# Reading a Nanobody Interface on a Bacterial Toxin

## The helical face of the toxin

The target was a toxin from Rhodobacterales, and the chain shown may be only one domain of it. The nanobody covered a surface built mostly from helices. Phe18 and Phe38 gave this surface greasy patches, with Phe6 on a neighbouring strand. Around them lay charged residues: Arg11, Lys15 and Lys31 were positive, while Asp35 and Glu42 were negative. A binder here had to cover the aromatic rings and also answer the charges.

Target sequence: MPEIKFTNAARRDLKSIFTYSTRKWGQQQAKRYADQLFVHVEKIASDAVFSKNIPSTPRDLRQSSVGRHLIIFEQTDGQILIVRVLHEAMDITRHIGQSD

Starting nanobody sequence: EVQLVESGGGLVQPGGSLRLSCAASGFPFVFLRIAWFRQAPGKEREFVAESRTSSSITYGASVVGRFTMSRDDSKNTVYLQMNSLRAEDTAVYYCAARDWLSDSPSYDYWGQGTLVTVSS

In the starting model, the first loop (CDR1) placed Pro28, Val30 and Phe31 around the toxin's Phe18. The second loop (CDR2) ran past Asp35 to Glu42, where the binder's Arg52 formed a salt bridge. In the third loop (CDR3), Trp100 and Leu101 covered Phe6 and Phe38, and Asp103 paired with the toxin's Arg11. Two framework residues, Asp73 and Asn76, hydrogen-bonded to Lys31.

Structures and outcomes alike were computed from models of the interface; nothing was measured at the bench. Each variant was compared with the reference, meaning the best design up to that point.

## The second and third loops across the helices

Against the target, the S55T + T58S variant was predicted to perform better than the reference. Both swaps lay in the second loop. Residue 55 made only a slight contact with the toxin's Val39, as serine and as threonine, and residue 58 had no lasting contact in either form. Val30 lost its packing on Phe38, and Thr53 its hydrogen bond to Glu42, so the contacts did not explain the gain. Nor could it be assigned to one swap. Thr55 and Ser58 were both carried into the reference.

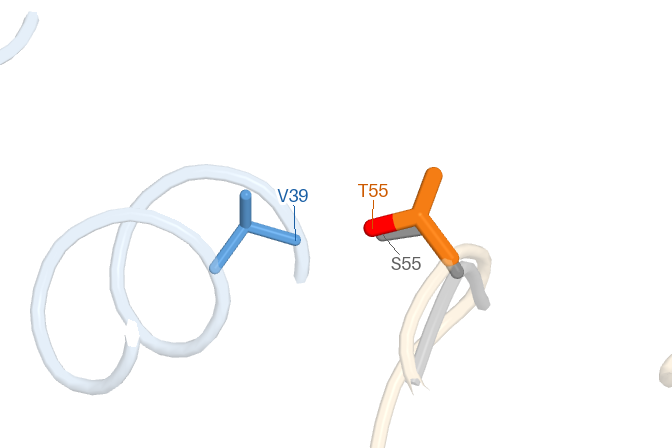
Close-up of S55T beside the toxin's Val39, with the old side chain in gray, the new one in orange and the target residue in blue. Here and below, any dashes link polar atoms that lie close in one sampled model; a bond that most other predictions lack is treated as absent in the text.

For variant S102Y, the modelled target affinity was far lower than the reference's. Ser102, in the third loop, had touched the toxin's Arg11 only lightly. With tyrosine there, the model no longer settled on a reliable placement, so no new contact could be read. Tyrosine is much bulkier than serine, and there may have been little room for it. The reference kept Ser102.

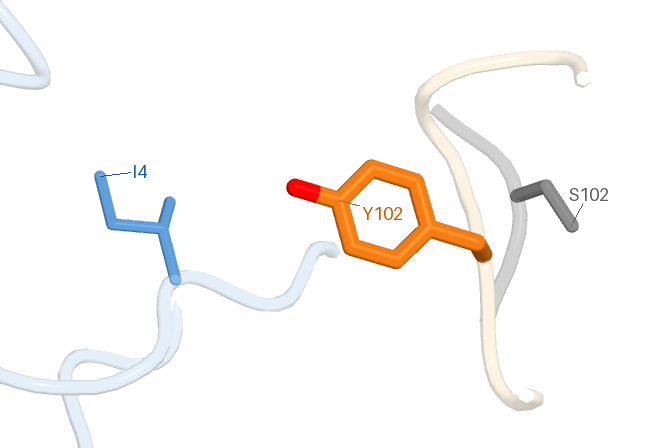
Close-up of S102Y in the third loop, with the toxin's Ile4 drawn.

Following F31G + L101E, the binder was predicted to bind the target far more weakly. Phe31 of the first loop had packed on Lys15, Phe18 and Phe38. Leu101 of the third loop had lain against Phe6, Arg11, Leu14, Lys15 and Phe38, while its backbone hydrogen-bonded to Arg11. Neither replacement could be placed with confidence. The pair removed a large aromatic side chain and put a charge where a greasy one had been, which probably suited the toxin's phenylalanines poorly. The two effects could not be separated, and the reference stood.

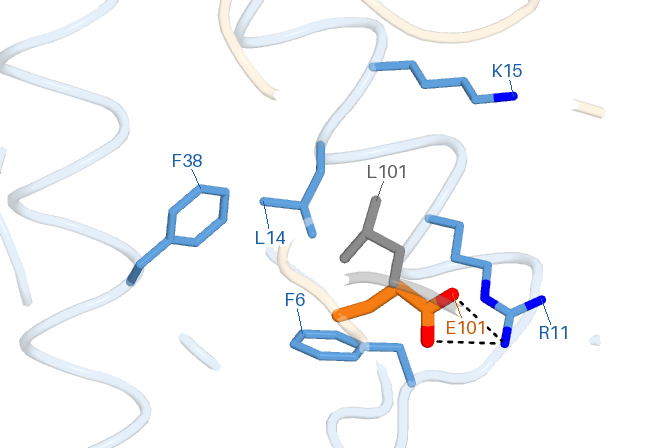
Close-up of L101E, with the toxin's Phe6, Arg11, Leu14, Lys15 and Phe38 drawn.

S56N was predicted to weaken binding. Ser56, in the second loop, hydrogen-bonded to the toxin's Glu42. Asparagine kept that bond and also packed against Glu42, so the local contacts looked slightly richer. Elsewhere, Val30 lost its contact with Asp35, and Leu101 its contact with Lys15. The larger side chain may have cost more in these neighbouring contacts than it gained locally. Ser56 stayed in the reference.

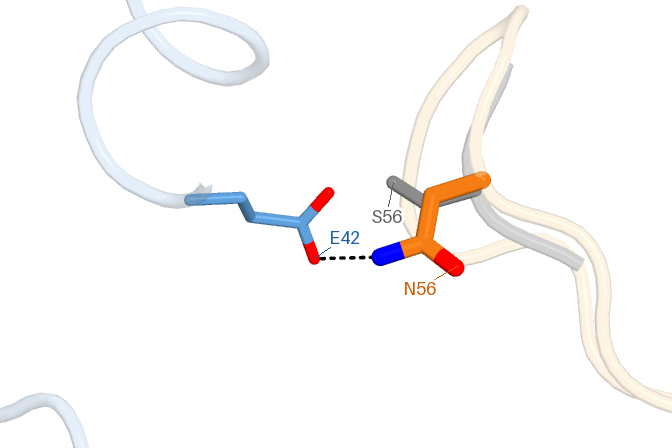
Close-up of S56N next to the toxin's Glu42.

Against the target, the S54P + T55S variant was predicted to perform far worse than the reference. Ser54 had made two kinds of hydrogen bond to the toxin's Asp35, one through its backbone and one through its side chain. Thr55 had touched Val39 lightly. Neither new residue had a dependable position in the model. Proline has no hydroxyl group and less capacity for backbone hydrogen bonding, a plausible reason for the loss, although the change at residue 55 came with it. Neither swap was kept.

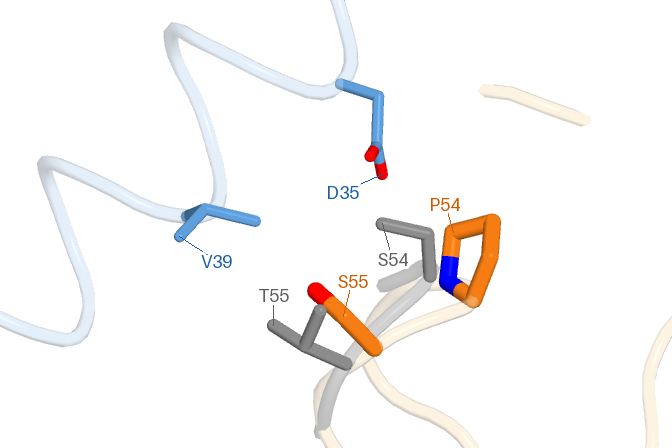
Close-up of S54P and T55S, with the toxin's Asp35 and Val39 drawn.

## The aromatic contact and the turn at Asp35

For variant W100F, the computed target affinity was far lower than the reference's. Trp100, in the third loop, had spread over the toxin's Ile4, Phe6, Phe38 and Glu42. Phenylalanine held on to Phe38 alone. Val30 gained a contact with Phe38, while Leu101 lost one with Lys15. Both side chains are aromatic, so the likelier problem was size: the smaller ring covered less of the toxin. Trp100 remained.

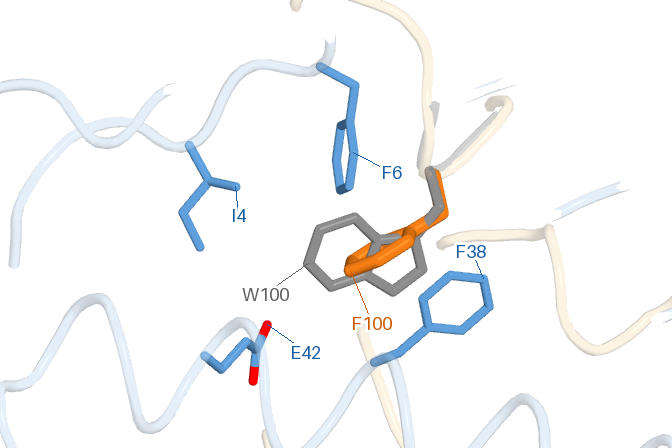
Close-up of W100F, with the toxin's Ile4, Phe6, Phe38 and Glu42 drawn.

Following S54K, the binder was predicted to bind the target far more weakly. Ser54 had hydrogen-bonded to the toxin's Asp35 through both backbone and side chain. Lysine, being positive, might have been expected to suit this negative residue, yet the model gave it no trustworthy position. Opposite charge alone was evidently not enough here, and the contacts did not show why. The reference kept Ser54.

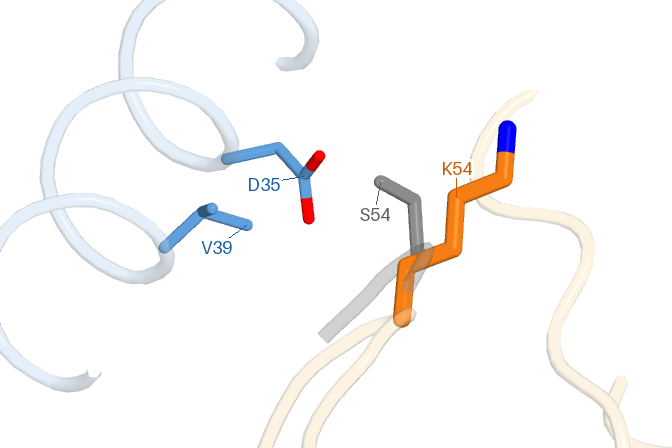
Close-up of S54K, with the toxin's Asp35 and Val39 drawn.

S54D + S56Y was predicted to weaken binding greatly. The first swap replaced the serine bonded to Asp35, and the second the serine bonded to Glu42. Neither new side chain could be located reliably. Aspartate brought a negative charge towards a negative residue, and tyrosine brought much more bulk; either may have contributed, but the pair could not be untangled. Both serines stayed.

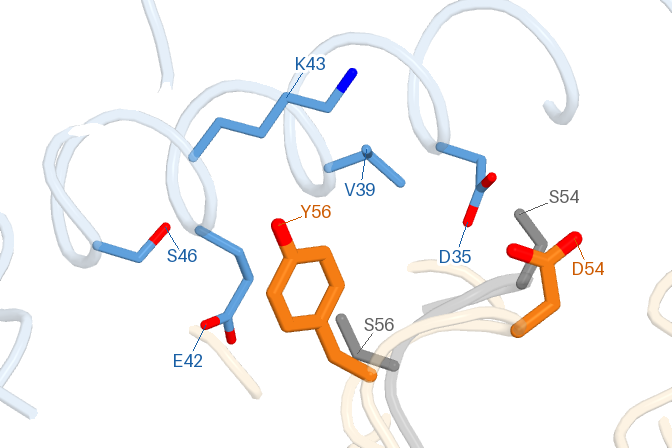
Close-up of S54D and S56Y, with the toxin's Asp35, Val39, Glu42, Lys43 and Ser46 drawn.

## The first loop at Phe18

Against the target, the P28I variant was predicted to perform better than the reference. Residue 28 sat in the first loop and packed on the toxin's Phe18 both before and after the swap. Isoleucine is also nonpolar but larger than proline, so it may have covered the aromatic ring more fully. Ile28 joined Thr55 and Ser58 in the reference.

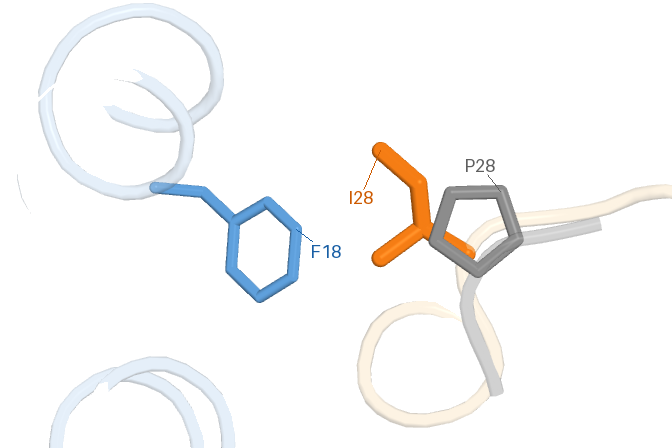
Close-up of P28I against the toxin's Phe18.

## The Glu42 end of the second loop

For variant R52K + T53S, the modelled target affinity was far lower than the reference's. Arg52 had packed on the toxin's Glu42 and formed a salt bridge with it; Lys52 made only a faint contact there. Thr53 had packed on Phe38 and Val39, whereas Ser53 hydrogen-bonded to Glu42 instead. Lysine kept the positive charge but not the salt bridge, and serine offered less nonpolar surface. Either loss might have mattered, and the pair did not divide the blame. Arg52 and Thr53 were retained.

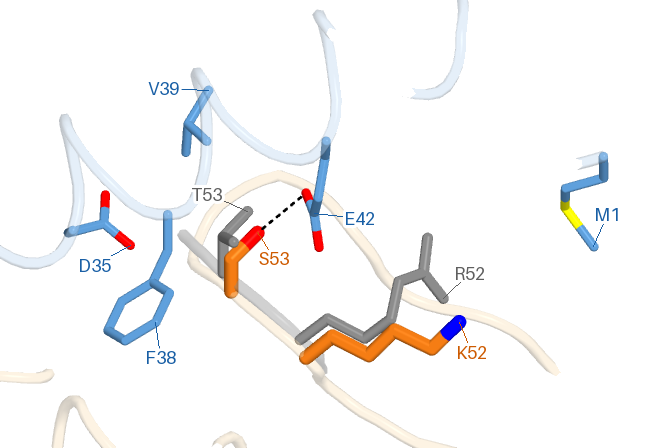
Close-up of R52K and T53S, with the toxin's Met1, Asp35, Phe38, Val39 and Glu42 drawn.

Following R52Y, the binder was predicted to bind the target far more weakly. This variant changed residue 52 alone. Tyrosine still packed on the toxin's Glu42, but it carried no positive charge, so the salt bridge was gone. Packing without charge pairing was probably a poor exchange beside an acidic residue. Arg52 stayed in the reference.

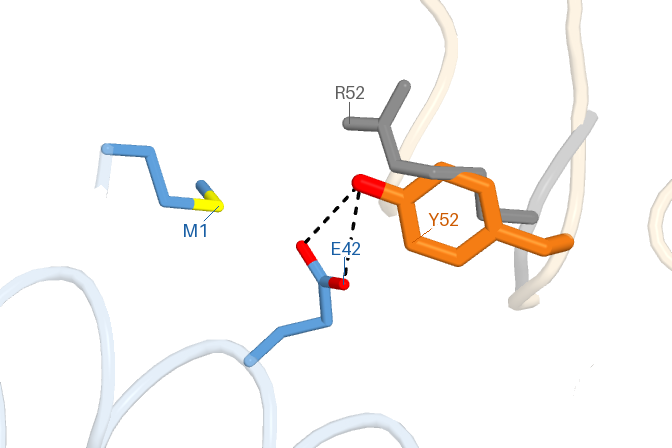
Close-up of R52Y, with the toxin's Met1 and Glu42 drawn.

S56N + S102L was predicted to weaken binding greatly. Asn56 again kept the hydrogen bond to Glu42 and packed on it, and Leu102 touched Arg11 as lightly as Ser102 had. The clearer change was at the binder's Asp103, which gave up its salt bridge with Arg11 for one with Lys5, where it also packed. That exchange may have disturbed the third loop, but the contacts did not settle which swap was responsible. The reference was unchanged.

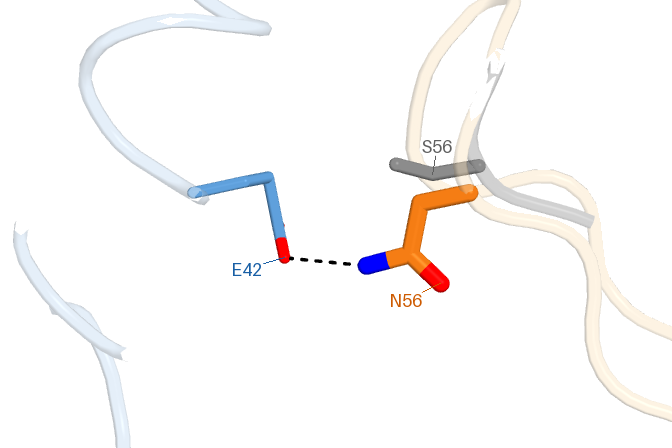
Close-up of S56N next to the toxin's Glu42, from the variant that also carried S102L.

## The third loop's far side and the middle of the second

Against the target, the D108E variant was predicted to perform on par with the reference. Residue 108, in the third loop, had no lasting contact with the toxin in either form. Aspartate and glutamate carry the same charge and differ modestly in size, which fits the small effect. Asp108 was kept.

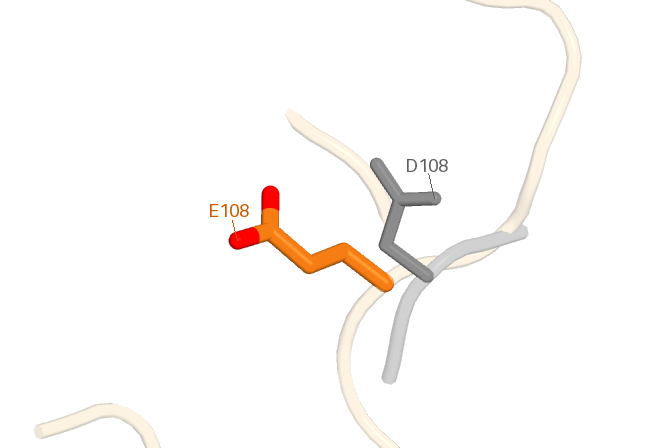
Close-up of D108E, where no target residue lies close enough to be drawn.

For variant T53G, the computed target affinity was far lower than the reference's. Thr53 had packed on the toxin's Phe38 and Val39 from the middle of the second loop. Glycine has no side chain with which to make that contact, and the model did not place it reliably. The loss of nonpolar surface was a likely cause. Thr53 stayed.

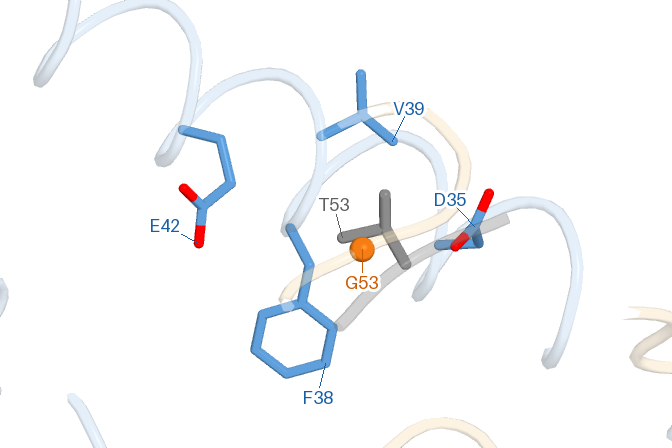
Close-up of T53G, with the toxin's Asp35, Phe38, Val39 and Glu42 drawn.

Following S102D, the binder was predicted to bind the target more weakly. Ser102 had touched the toxin's Arg11 lightly, and Asp102 made no lasting contact at all. A negative side chain near a positive residue might have been expected to help, but no such pairing appeared. The contacts gave little further explanation, and Ser102 remained.

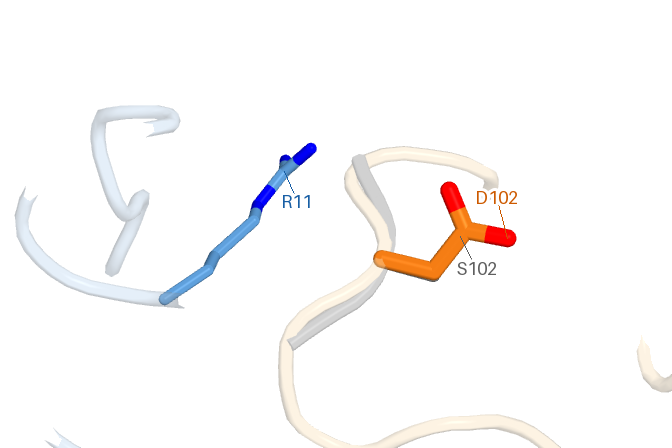
Close-up of S102D near the toxin's Arg11.

T53H + S56K was predicted to weaken binding greatly. His53 kept the packing on Phe38 and Val39 and added Glu42. Lys56, by contrast, lost the hydrogen bond that Ser56 had made to Glu42 and touched that residue only lightly, despite its opposite charge. The lost bond may have counted for more than the added packing, though the two swaps were never separated. Both original residues stayed.

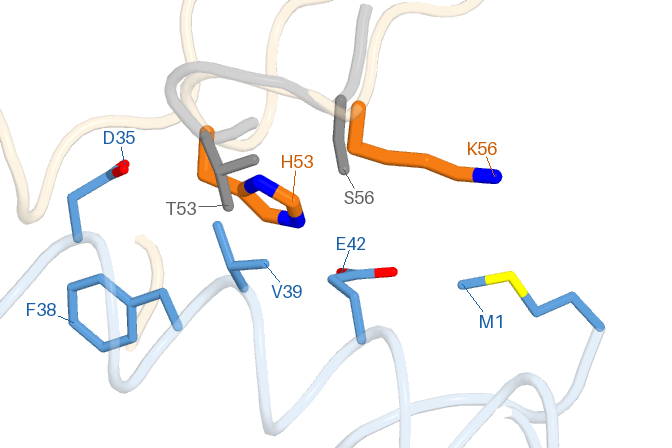
Close-up of T53H and S56K, with the toxin's Met1, Asp35, Phe38, Val39 and Glu42 drawn.

## Residue 33 and the turn at Asp35

Against the target, the R33K variant was predicted to perform better than the reference. Residue 33, at the end of the first loop, had no lasting contact with the toxin as arginine or as lysine. The positive charge was preserved, and nothing in the contacts accounted for the gain. Lys33 was carried into the reference.

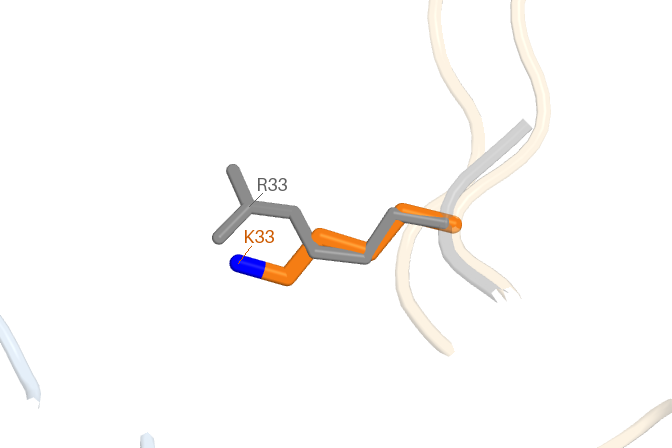
Close-up of R33K, where no target residue lies close enough to be drawn.

For variant S54E, the modelled target affinity was similar to the reference's. Glu54 kept the backbone hydrogen bond to the toxin's Asp35 but lost the side-chain one, and it set a negative charge close to another. Val30 exchanged its contact with Asp35 for one with Lys31, and Phe31 lost its packing on Phe18. The surviving backbone bond may have helped to offset these costs. Ser54 was kept.

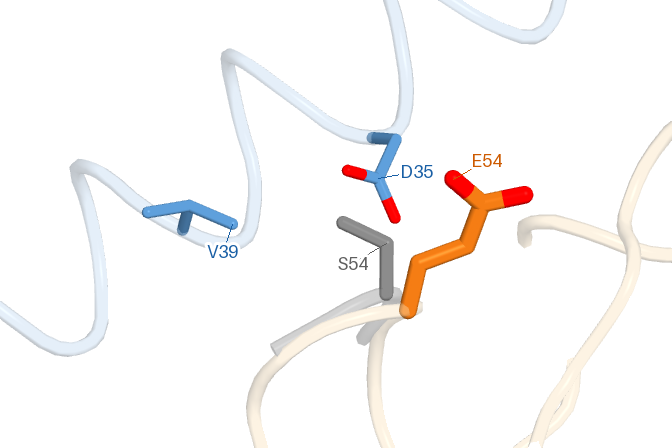
Close-up of S54E, with the toxin's Asp35 and Val39 drawn.

## The assembled interface

The best design overall was therefore the reference carrying P28I, R33K, S55T and T58S. It was predicted to perform far better than the starting nanobody, and its interface was modelled with confidence.

Final nanobody sequence: EVQLVESGGGLVQPGGSLRLSCAASGFIFVFLKIAWFRQAPGKEREFVAESRTSTSISYGASVVGRFTMSRDDSKNTVYLQMNSLRAEDTAVYYCAARDWLSDSPSYDYWGQGTLVTVSS

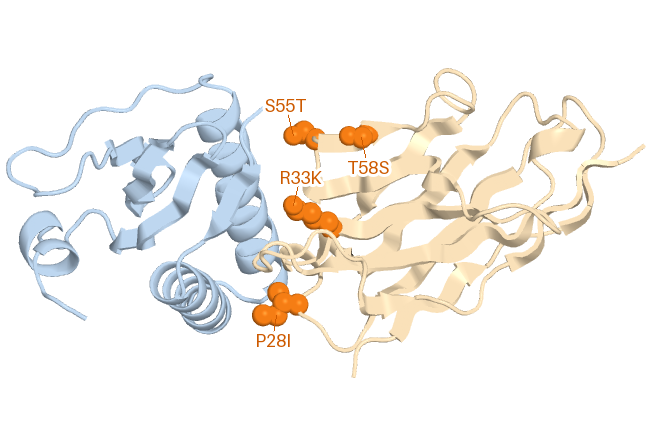
The whole final complex, with the toxin in pale blue, the nanobody in pale orange and the side chains that differ from the start as orange spheres.

## What this surface wants from a binder

The predictions favor a nonpolar first loop over the toxin's Phe18, with isoleucine at 28 preferred to proline. Val30 and Phe31 also pack there. Val30 was never changed, and Phe31 was changed only together with Leu101, so their separate worth is unknown. In the third loop, the predictions favor a broad tryptophan at 100, since phenylalanine covered less and fared far worse. Leucine at 101 suits the greasy ground between Phe6 and Phe38, and the one variant that put a charge there did badly, though it also lost Phe31.

In the second loop, residue 52 should be arginine, to pair with the toxin's Glu42. Tyrosine failed there alone, and lysine failed alongside a second swap. Residue 53 needs a side chain that can pack on Phe38 and Val39, and glycine is best avoided. At 54, serine hydrogen-bonds well to Asp35 and glutamate was tolerated, but lysine was not; proline and aspartate did poorly only in company. Serine is favored at 56, where even asparagine cost something by itself.

Small, uncharged serine is also the safest choice at 102, as both tyrosine and aspartate were unfavorable alone. Asp103, which pairs with Arg11, was never tested directly, nor were the framework contacts to Lys31. Finally, the gains from R33K and from the S55T + T58S pair came without any clear new contact. Positions at the margin of an interface therefore deserve testing too, even when the model cannot say why they matter.